# Engineering a nanobody against gacA

The surface that this nanobody covers on gacA, a Rho GTPase-activating protein from Dictyostelium discoideum, is formed by several helices and their neighboring loops. It presents a mixture of charged, polar and hydrophobic side chains.

Target sequence: MGSSSSKSSSSVTVASSIDYKAKPTIDELGTSNYSGGLEVSKNLLDFNLGEKPCPLKSVVQDQFTISNSSKTKLKFHFEPLQPKEFQLSFSPTSGSLDKGKSKTIKVKLMVNQKINTNHKVVLRVEGGASHFLTVKIRCETGVFGVDPNTLEHVEDEGFRVPYILALMKRSLIDNGGLQQEGIFRLAGEQTEIKRLKEAMNRNDFTSSTDINTVASLIKIWYRELPTPILNSIPTEKIFYSTDIDECVQSAKNLPEPQKSLLDWLMHLLLMVSSFSDVNKMTAQNLAIVVAPNLYDVSSSNPMEGLVLSQKCVQFLHNVLSHKVAVHKRESVAYEVLS

Starting nanobody: QVQLVETGGGLVQPGGSLRLSCTASGFTFSSYWMNWVRQAPGKGLEWLSSISGSGGSTYYADSVKGRFTISRDNAKNTLYLQMNSLQPDDTAVYFCAKGETRSSGWFYWFDYWGQGTQVTVSS

Folding the sequences together gives this model.
């Protein structure tokens, strides 16, 4: 949880003391480009961020032009109304506009939380009727099925990974997942998987006591990547290497972000396997249930697909077993020397 | 609430037979491939057999082909494995696993499986 105060770099001032009390009616909401001699170039500011990663707490901008078509100088100001879900500013916030002149109004928006709304802004003109602008804001993001480079990354035990992976791992560990019998093998309930996945896509997830659902969602996160992380390995290397060192080298040769995503996952599985006496999940068991999420086997023959999947399992098992063996040697050396 | 509950394991003599059952709930059973896998003591998981949602297609690992028969009863949401000519090497925990598809309907993703049932083949 974090309350962050936004930094406003706006040239906007709130020194205007003019307070117009006219209440807009439903008939006045956002439908006219003309009011009281003032004309706006558009009455809709569409900040539709919905199908792109949401840039929470980042500034996005738009602009429009106001024009004075009347025979007199006009004074204007934007009514200061700031909901807590976002910060919206206009530059200039107020001013005068000589007859026949135009002025560009710069608009800055910073969204503090995910929302989908149409916000009404009132532009007051002295001695005239109010002008209404609609600010359409749709700021929703998903963390599943997207290019991981578009997600915010955090440091987690020396790995830079999308923040959602770190949250899911913390949830597992904090709720006893490393000691949970059958972790990654036992399924979460499908309705709960869907519910938590939607919460994660809305940025509404911090933790869950439902260990098997969170473990399922880690696998689903990898499975839904636009390009599965092991598909970058040449077919010859992933399906026909029997040498553990060759498998390890192939994993090390992965490009980013696949390499960091694989390394992070292997570290999590190493931690799980270190409790295999309790959770019953050995390195081989983990490779079997996890590998199918890391490689997309394309075959029209179901038996060929099954064989290729099993070879991918063997590849992942070789990589994970190497990490387990290295970890055990380092742990024994530490205990002997201390 | 996906649940897979295996039953029917036990102690059997070499050459004997057992029939395992797996009762499924929490998903539309008839829409998914189902699988049997096992884990022998000190060994990893071994895929044994798969059956399509309708029951029309079956596949077997070479180690069990001709001895084991997979079947399903979609009205009872139950998967079966008939195991004949059992040998000591068949001693294992046997698991029922639900198939998962990525986008093409392939059955080889094992996202959900149960706690298993012990089969011991010993004289």
């Amino acid at each position: 949880m974090g309350s962050s105060s936004s930094k406003s770099s706006s040239s906007v001032t709130v020194a205007s003391s003019i307070d117009y009390k006219a209440k807009p009616t439903i008939d006045e909401l956002g439908t006219s480009n003309y009011s009281g001699g003032l004309e706006v170039s558009k009455n809709l500011l569409d900040f539709n961020l919905g199908e792109k990663p949401c840039p929470l707490k980042s500034v996005v901008q738009d602009q429009f032009t106001i024009s004075n078509s009347s025979k007199t100088k006009l004074k204007f100001h934007f009514e200061p109304l700031q909901p807590k879900e976002f910060q919206l500013s206009f530059s200039p916030t107020s001013g005068s506009l000589d007859k026949g002149k135009s002025k560009t109004i710069k608009v800055k928006l910073m969204v503090n939380q995910k929302i989908n709304t149409n916000h009404k802004v009132v532009l007051r003109v002295e001695g005239g009727a109010s002008h209404f602008l609609t600010v359409k804001i749709r700021c929703e993001t998903g963390v599943f099925g997207v290019d991981p480079n578009t997600l915010e990354h955090v440091e987690d035990e020396g790995f830079r990974v999308p923040y959602i992976l770190a949250l899911m791992k913390r949830s597992l560990i904090d709720n006893g997942g490393l000691q949970q019998e059958g972790i990654f093998r036992l399924a979460g309930e499908q309705t709960e998987i869907k519910r938590l996945k939607e919460a994660m896509n809305r940025n509404d997830f911090t933790s869950s006591t439902d260990i098997n659902t969170v473990a399922s969602l880690i696998k689903i996160w990898y499975r839904e990547l636009p390009t599965p992380i092991l598909n970058s390995i040449p077919t010859e290397k992933i399906f026909y290497s029997t040498d553990i060192d060759e498998c390890v080298q192939s994993a090390k040769n992965l490009p980013e972000p696949q390499k960091s995503l694989l390394d992070w996952l292997m570290h999590l599985l190493l931690m799980v396997s270190s409790f295999s006496d309790v959770n019953k999940m050995t390195a081989q068991n983990l490779a079997i249930v996890v590998a199918p999420n890391l490689y997309d086997v394309s075959s029209s023959n179901p038996m060929e697909g099954l064989v290729l999947s099993q070879k991918c399992v063997q590849f992942l098992h070789n990589v994970l077993s190497h990490k387990v063996a290295v970890h055990k040697r380092e742990s024994v050396a530490y205990e002997v020397l201390s | 609430q996906v649940q897979l509950v295996e039953t029917g394991g036990g102690l059997v003599q070499p050459g004997g037979s057992l029939r395992l059952s797996c009762t499924a709930s929490g998903f539309t059973f008839s829409s998914y491939w189902m699988n049997w896998v096992r884990q022998a003591p000190g060994k990893g998981l071994e895929w044994l057999s798969s059956i399509s949602g309708s029951g029309g297609s079956t596949y077997y690992a070479d180690s069990v082909k001709g001895r084991f028969t997979i079947s399903r009863d979609n009205a009872k949401n139950t998967l079966y494995l008939q195991m004949n000519s059992l040998q000591p090497d068949d001693t294992a925990v046997y698991f029922c696993a639900k198939g998962e598809t990525r986008s093409s309907g392939w059955f080889y993703w094992f996202d959900y499986w149960g706690q298993g049932t012990q089969v011991t083949v010993s004289s």

Residues are numbered sequentially along each chain, not by an antibody scheme. Each step makes substitutions in the working design, the best binder so far, and is judged against it. All structures and binding effects are computed estimates that still need testing by experiment.

## Step 1: K98R+T101I+W109Y

Lys98, Thr101 and Trp109 lie in the binder's CDR3. The starting nanobody cannot be placed reliably on the target, so their contacts are unknown. Together, the substitutions are predicted to improve binding greatly, and the variant becomes the working design.

A defined complex emerges, with Tyr109 resting against target Arg223 and Pro292. Arg98 only grazes target Gln190, and Ile101 makes no lasting contact. The smaller ring at 109 may fit better than tryptophan, but the three effects cannot be separated.

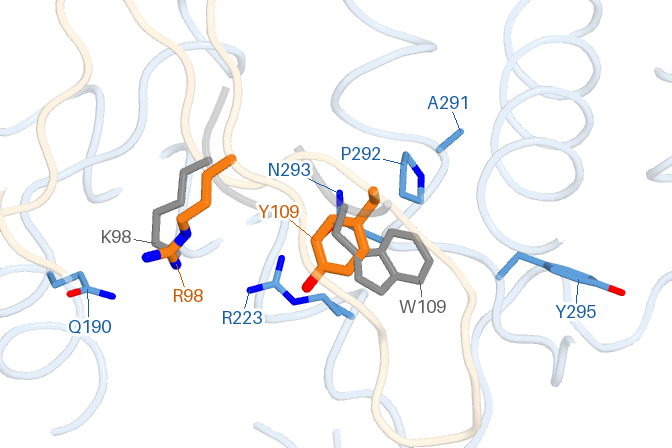
W109Y and K98R near target Gln190, Arg223 and Pro292, with old side chains in gray, new ones in orange and target residues in blue. Throughout, dashed lines are the polar contacts of just the one model drawn; the text follows the consensus of the predictions, so the two can differ.

## Step 2: R102I+F107M

In CDR3, Arg102 forms a salt bridge with target Asp296 and hydrogen bonds to the target backbone at Arg223, Pro292 and Tyr295. Phe107 nestles among target Pro292, Tyr295, Val297, Leu308, Ser309 and Cys312. The predicted interface is far worse than that of the working design, and the pair is discarded.

The binder no longer has a reliable placement. Isoleucine cannot make arginine's polar bonds, and flexible methionine may fill the pocket less well than a ring. Either loss could be responsible.

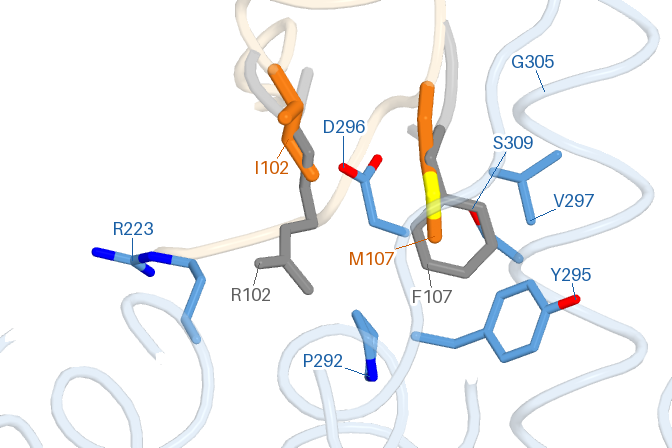
F107M and R102I with target Arg223, Pro292, Tyr295 and Asp296.

## Step 3: S57Y+I101T+D111E

Ser57 in CDR2 and Ile101 in CDR3 have no stable partner, while CDR3 Asp111 brushes target Ala187. The binder with these substitutions is predicted to roughly match the working design, which stays unchanged.

Glu111 packs against target Ala187 and forms salt bridges with target Lys219 and Arg223. Tyr57 remains unengaged, and Thr101 skims the target's N-terminus. Binder Arg102 loses its salt bridge, so gains and losses may cancel.

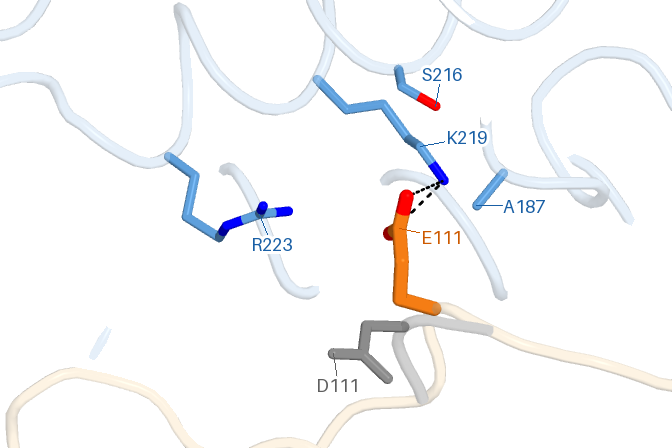
D111E with target Ala187, Ser216, Lys219 and Arg223.

## Step 4: G105N+D111E

Asp111, in light contact with target Ala187, is now replaced along with Gly105, a CDR3 residue with no persistent contact. With the pair introduced, predicted affinity falls, and the variant is dropped.

Glu111 makes the same salt bridges. Asn105 hydrogen-bonds to target Asp296 and lies against target Val297 and Ser298, but the backbone of binder Ser104 loses its bond to Ser298. Glycine may allow a loop shape that asparagine disturbs, a cost that added contacts need not repay.

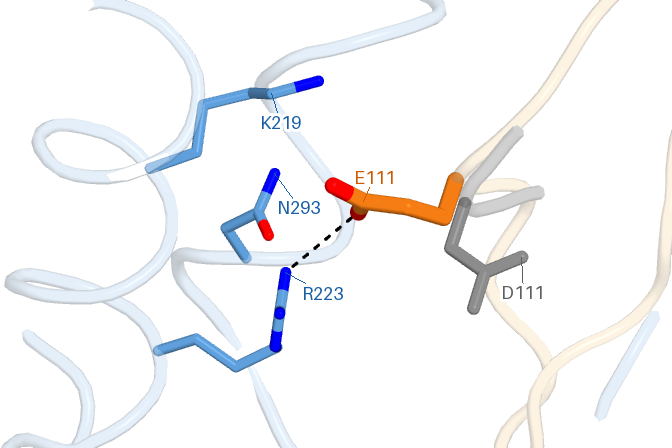
D111E with target Lys219, Arg223 and Asn293.

## Step 5: I101T+D111E

Here the unengaged Ile101 and Asp111, at the edge of target Ala187, are the only residues replaced. The pair is predicted to improve binding slightly and is carried forward.

The binder shifts, and its Tyr112 gains a hydrogen bond to target Gln190. Thr101 has no steady partner, while Glu111 again meets target Ala187, Lys219 and Arg223. Glutamate's extra methylene plausibly brings its charge within reach of the basic pair. Comparison with step 3 suggests that S57Y offsets this small benefit.

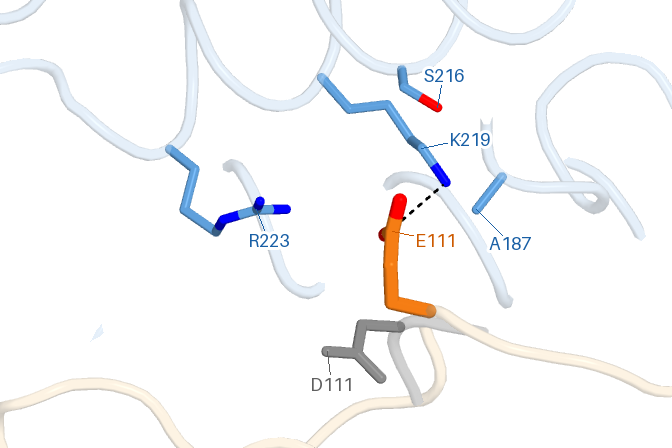
D111E beside target Ala187, Ser216, Lys219 and Arg223.

## Step 6: S50V+W106Y+F110W

CDR2 Ser50 grazes target Leu306. In CDR3, Trp106 lies against target Ser299, Asn301 and Pro302, with its backbone bonded to Ser299, and Phe110 has no stable contact. The modelled interface is about as good as that of the working design, so the set is not adopted.

Tyr106 adds contact with target Ser300 but lacks the backbone bond. Trp110 reaches target Ile288, and Val50 still only grazes target Leu306. These modest changes may balance.

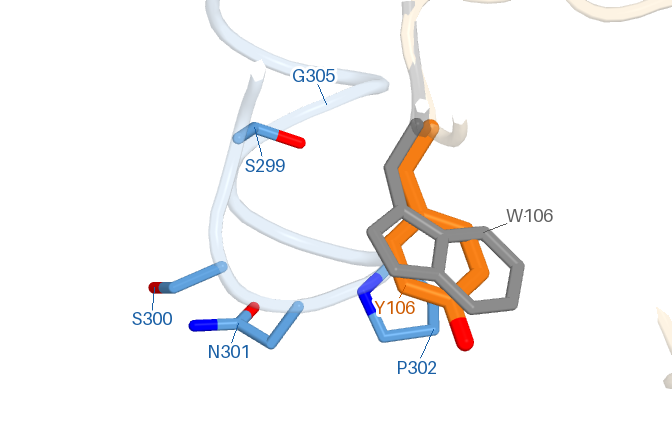
W106Y with target Ser299, Ser300, Asn301 and Pro302.

## Step 7: F107T

Phe107 occupies the largely hydrophobic target pocket that includes Pro292, Tyr295, Val297, Leu308 and Cys312. The binder with F107T is predicted to underperform the working design, and phenylalanine stays.

The binder shifts, and Thr107 hydrogen-bonds to target Asp296 and the target backbone at Tyr295 and Val297. It no longer reaches target Leu308, Ser309 or Cys312. This single substitution suggests that filling the pocket is worth more than polar bonds along its edge.

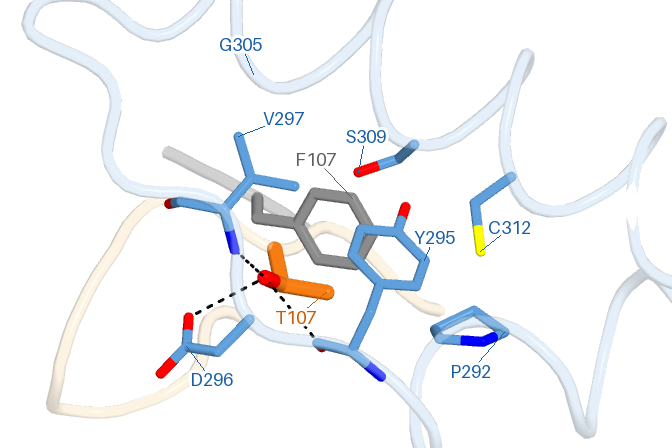
F107T with target Pro292, Tyr295, Asp296, Val297 and Cys312.

## Step 8: Y59F+R102Y+W106H

CDR2 Tyr59 rests on target Met303, Arg102 holds its network around target Asp296, and Trp106 lies along the target from Ser299 to Pro302. With all three replaced, computed affinity falls sharply, and none of the changes is kept.

In the shifted complex, Tyr102 has no lasting contact and His106 only brushes target Asp296 and Ser298. Phe59 keeps target Met303 and adds Pro302. The loss of two CDR3 attachments is the likeliest cause, although their shares are unknown.

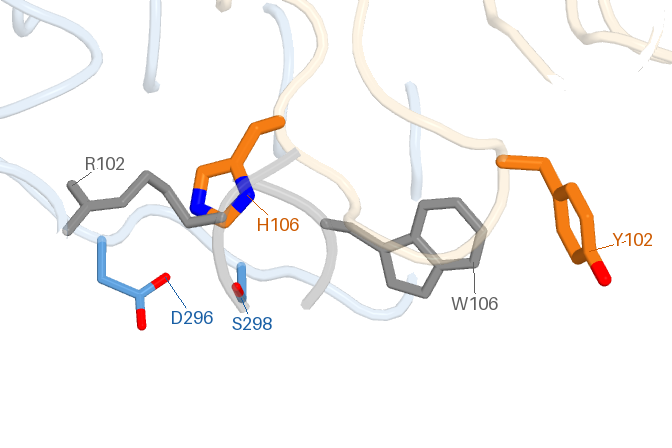
W106H and R102Y near target Asp296 and Ser298, with the old binder superimposed on the new pose.

## Step 9: R98K+F110W

Neither Arg98 nor Phe110 in CDR3 contacts the target steadily in the working design. R98K+F110W is expected to impair binding and is set aside.

Trp110 meets target Ile288, Pro292 and Ser309, while Lys98 remains unengaged. The binder moves, losing the hydrogen bonds from Tyr109 to target Arg223 and from Tyr112 to target Gln190. Because F110W is tolerated in step 6, Arg98 may support the loop indirectly, but no variant tests it alone.

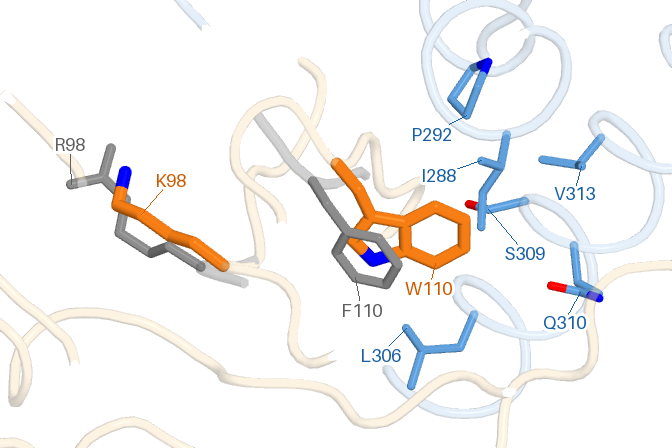
F110W and R98K with target Ile288, Pro292 and Ser309.

## Step 10: S50V+W106Y+Y108F+F110W

The substitutions of step 6 return with one addition. CDR3 Tyr108 lies against target Leu306 and bonds through its backbone to target Ser309. The predicted interface is better than that of the working design, and all four are adopted.

Phe108 keeps those contacts and adds target Pro302 and Gly305. Val50 now packs against target Leu306, Tyr106 pairs backbone to backbone with target Ser299, and Trp110 meets target Ile288 and Pro292. Only Y108F distinguishes this variant from step 6, so it makes the difference in this combination. Removing the hydroxyl probably lets the ring settle closer to a nonpolar surface.

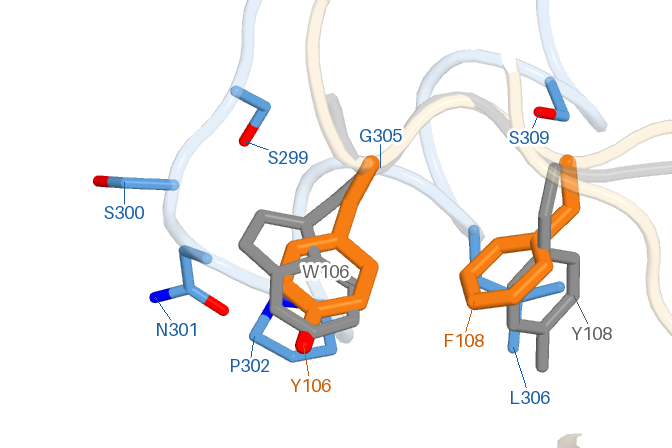
W106Y and Y108F with target Ser299, Pro302, Gly305, Leu306 and Ser309.

## Step 11: V50I+S104T

Val50 touches target Leu306. CDR3 Ser104 hydrogen-bonds to target Asp296 and, through its backbone, to target Ser298. The binder with V50I+S104T is predicted to outbind the working design and replaces it.

Thr104 keeps only the backbone bond, and Ile50 has just a glancing contact with target Leu306, so the contacts do not explain the gain. One possibility is that branched threonine restrains the loop.

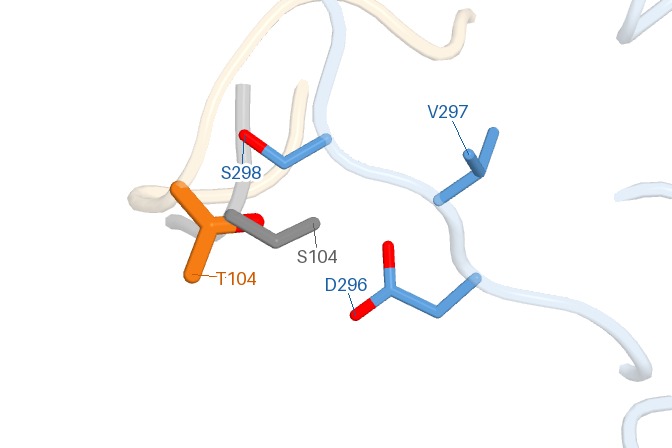
S104T with target Asp296, Val297 and Ser298.

## Step 12: T28E

Thr28 in CDR1 has no stable contact with the target. With T28E introduced, predicted affinity holds about steady, and threonine is retained.

Glu28 finds no partner either, probably because it is too far from the target for its charge to matter.

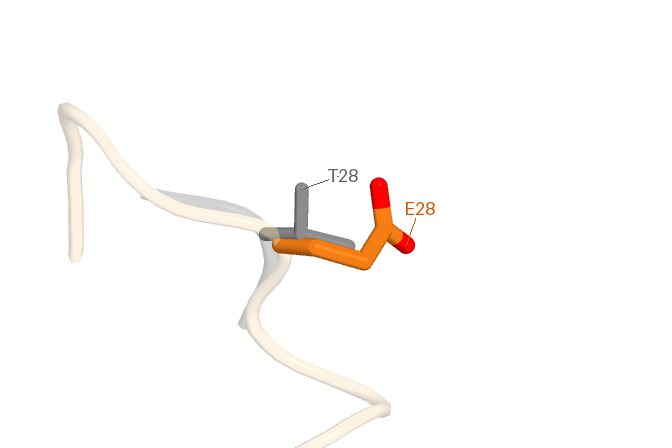
T28E, with no target residue close enough to be drawn.

## Step 13: S31D

Ser31, also in CDR1, is likewise unengaged. S31D is expected to make little difference to binding and is not kept.

Asp31 makes no lasting contact. Elsewhere, binder Val2 meets target Gln190, while binder Phe108 loses its bond to target Ser309 and binder Trp113 leaves target Ile288, apparently with little net effect.

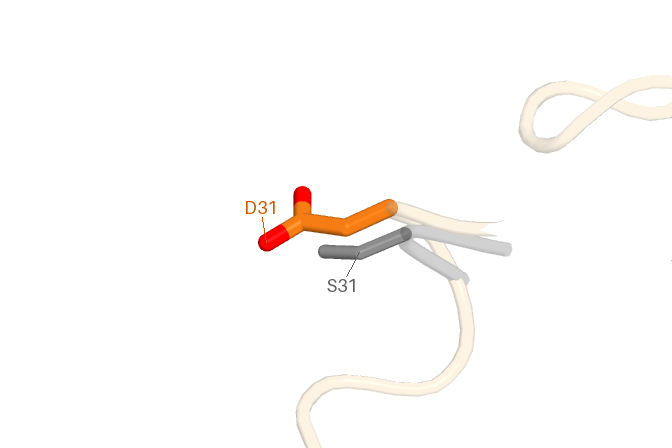
S31D, with no target residue near enough to show.

## Step 14: W33F+Y106N+F108I

CDR1 Trp33 rests on target Pro302, Tyr106 covers target Ser299 through Pro302, and Phe108 lies on target Leu306. The computed interface is far worse than that of the working design, and the set is rejected.

Phe33 and Ile108 keep their partners, and Asn106 bonds to the target backbone at Ser299 and Ser300. However, binder Arg102 loses its bonds to the target backbone at Pro292 and Tyr295. The larger aromatic side chains may collectively hold CDR3 in position.

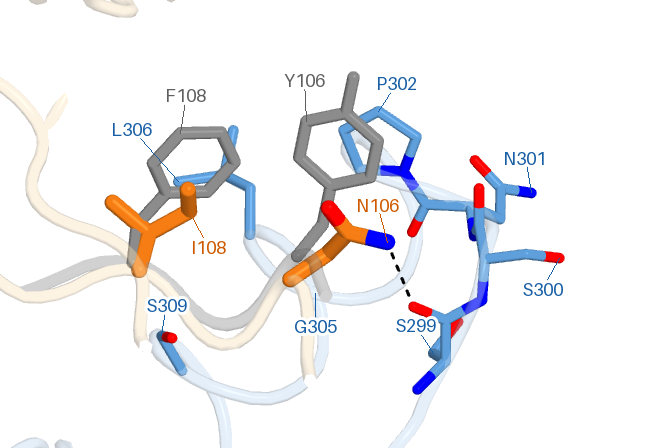
Y106N and F108I with target Ser299, Ser300, Pro302, Leu306 and Ser309.

## Step 15: R102M

Arg102, with its salt bridge to target Asp296 and its bonds to the target backbone, is now replaced alone. The binder with R102M is predicted to underperform the working design, so arginine stays.

Met102 still lies against target Arg223 but makes none of the polar bonds. A long side chain appears insufficient without the charged, hydrogen-donating guanidinium group, which fits the losses in the variants carrying isoleucine or tyrosine here.

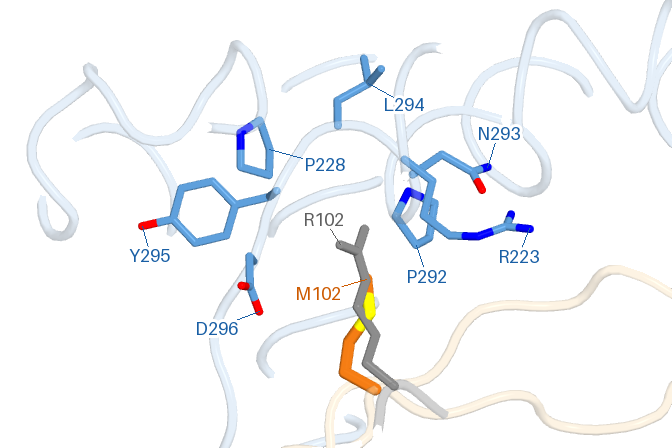
R102M with target Arg223, Pro292, Tyr295 and Asp296.

## The final design

The best design comes from step 11 and is predicted to bind far better than the start, with a confidently modelled interface. It carries S50I+K98R+S104T+W106Y+Y108F+W109Y+F110W+D111E, with position 101 back at threonine.

Final sequence: QVQLVETGGGLVQPGGSLRLSCTASGFTFSSYWMNWVRQAPGKGLEWLSIISGSGGSTYYADSVKGRFTISRDNAKNTLYLQMNSLQPDDTAVYFCARGETRSTGYFFYWEYWGQGTQVTVSS

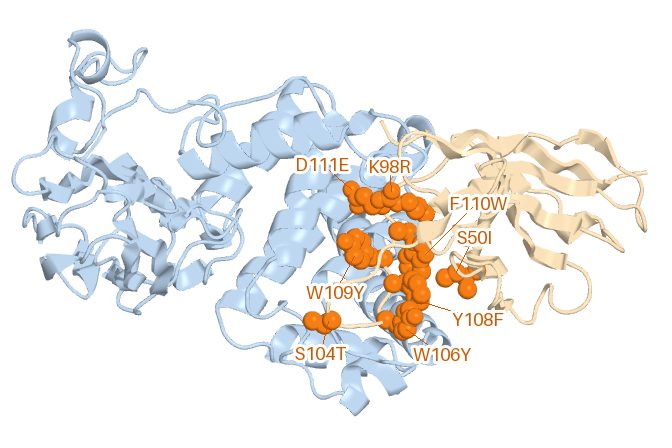
The whole final complex, with the target in pale blue, the binder in pale orange and side chains that differ from the start as orange spheres.

## What the target asks of a binder

The predictions favor an interface carried by CDR3, supported by framework residues such as Leu45, Trp47 and Trp113. The clearest preferences are arginine at 102, for target Asp296 and the nearby backbone, and phenylalanine at 107, for the hydrophobic pocket. At 108, phenylalanine is favored over tyrosine against target Leu306.

Other preferences rest on combined substitutions: aromatic rings at 106, 109 and 110, glutamate at 111 facing target Lys219, arginine at 98, isoleucine at 50 and threonine at 104.

The predictions argue against removing the charge at 102, trading the ring at 107 for a small polar group, or shrinking several interface aromatics together, and more tentatively against replacing Gly105. Acidic residues at binder positions 28 and 31 offer no predicted gain.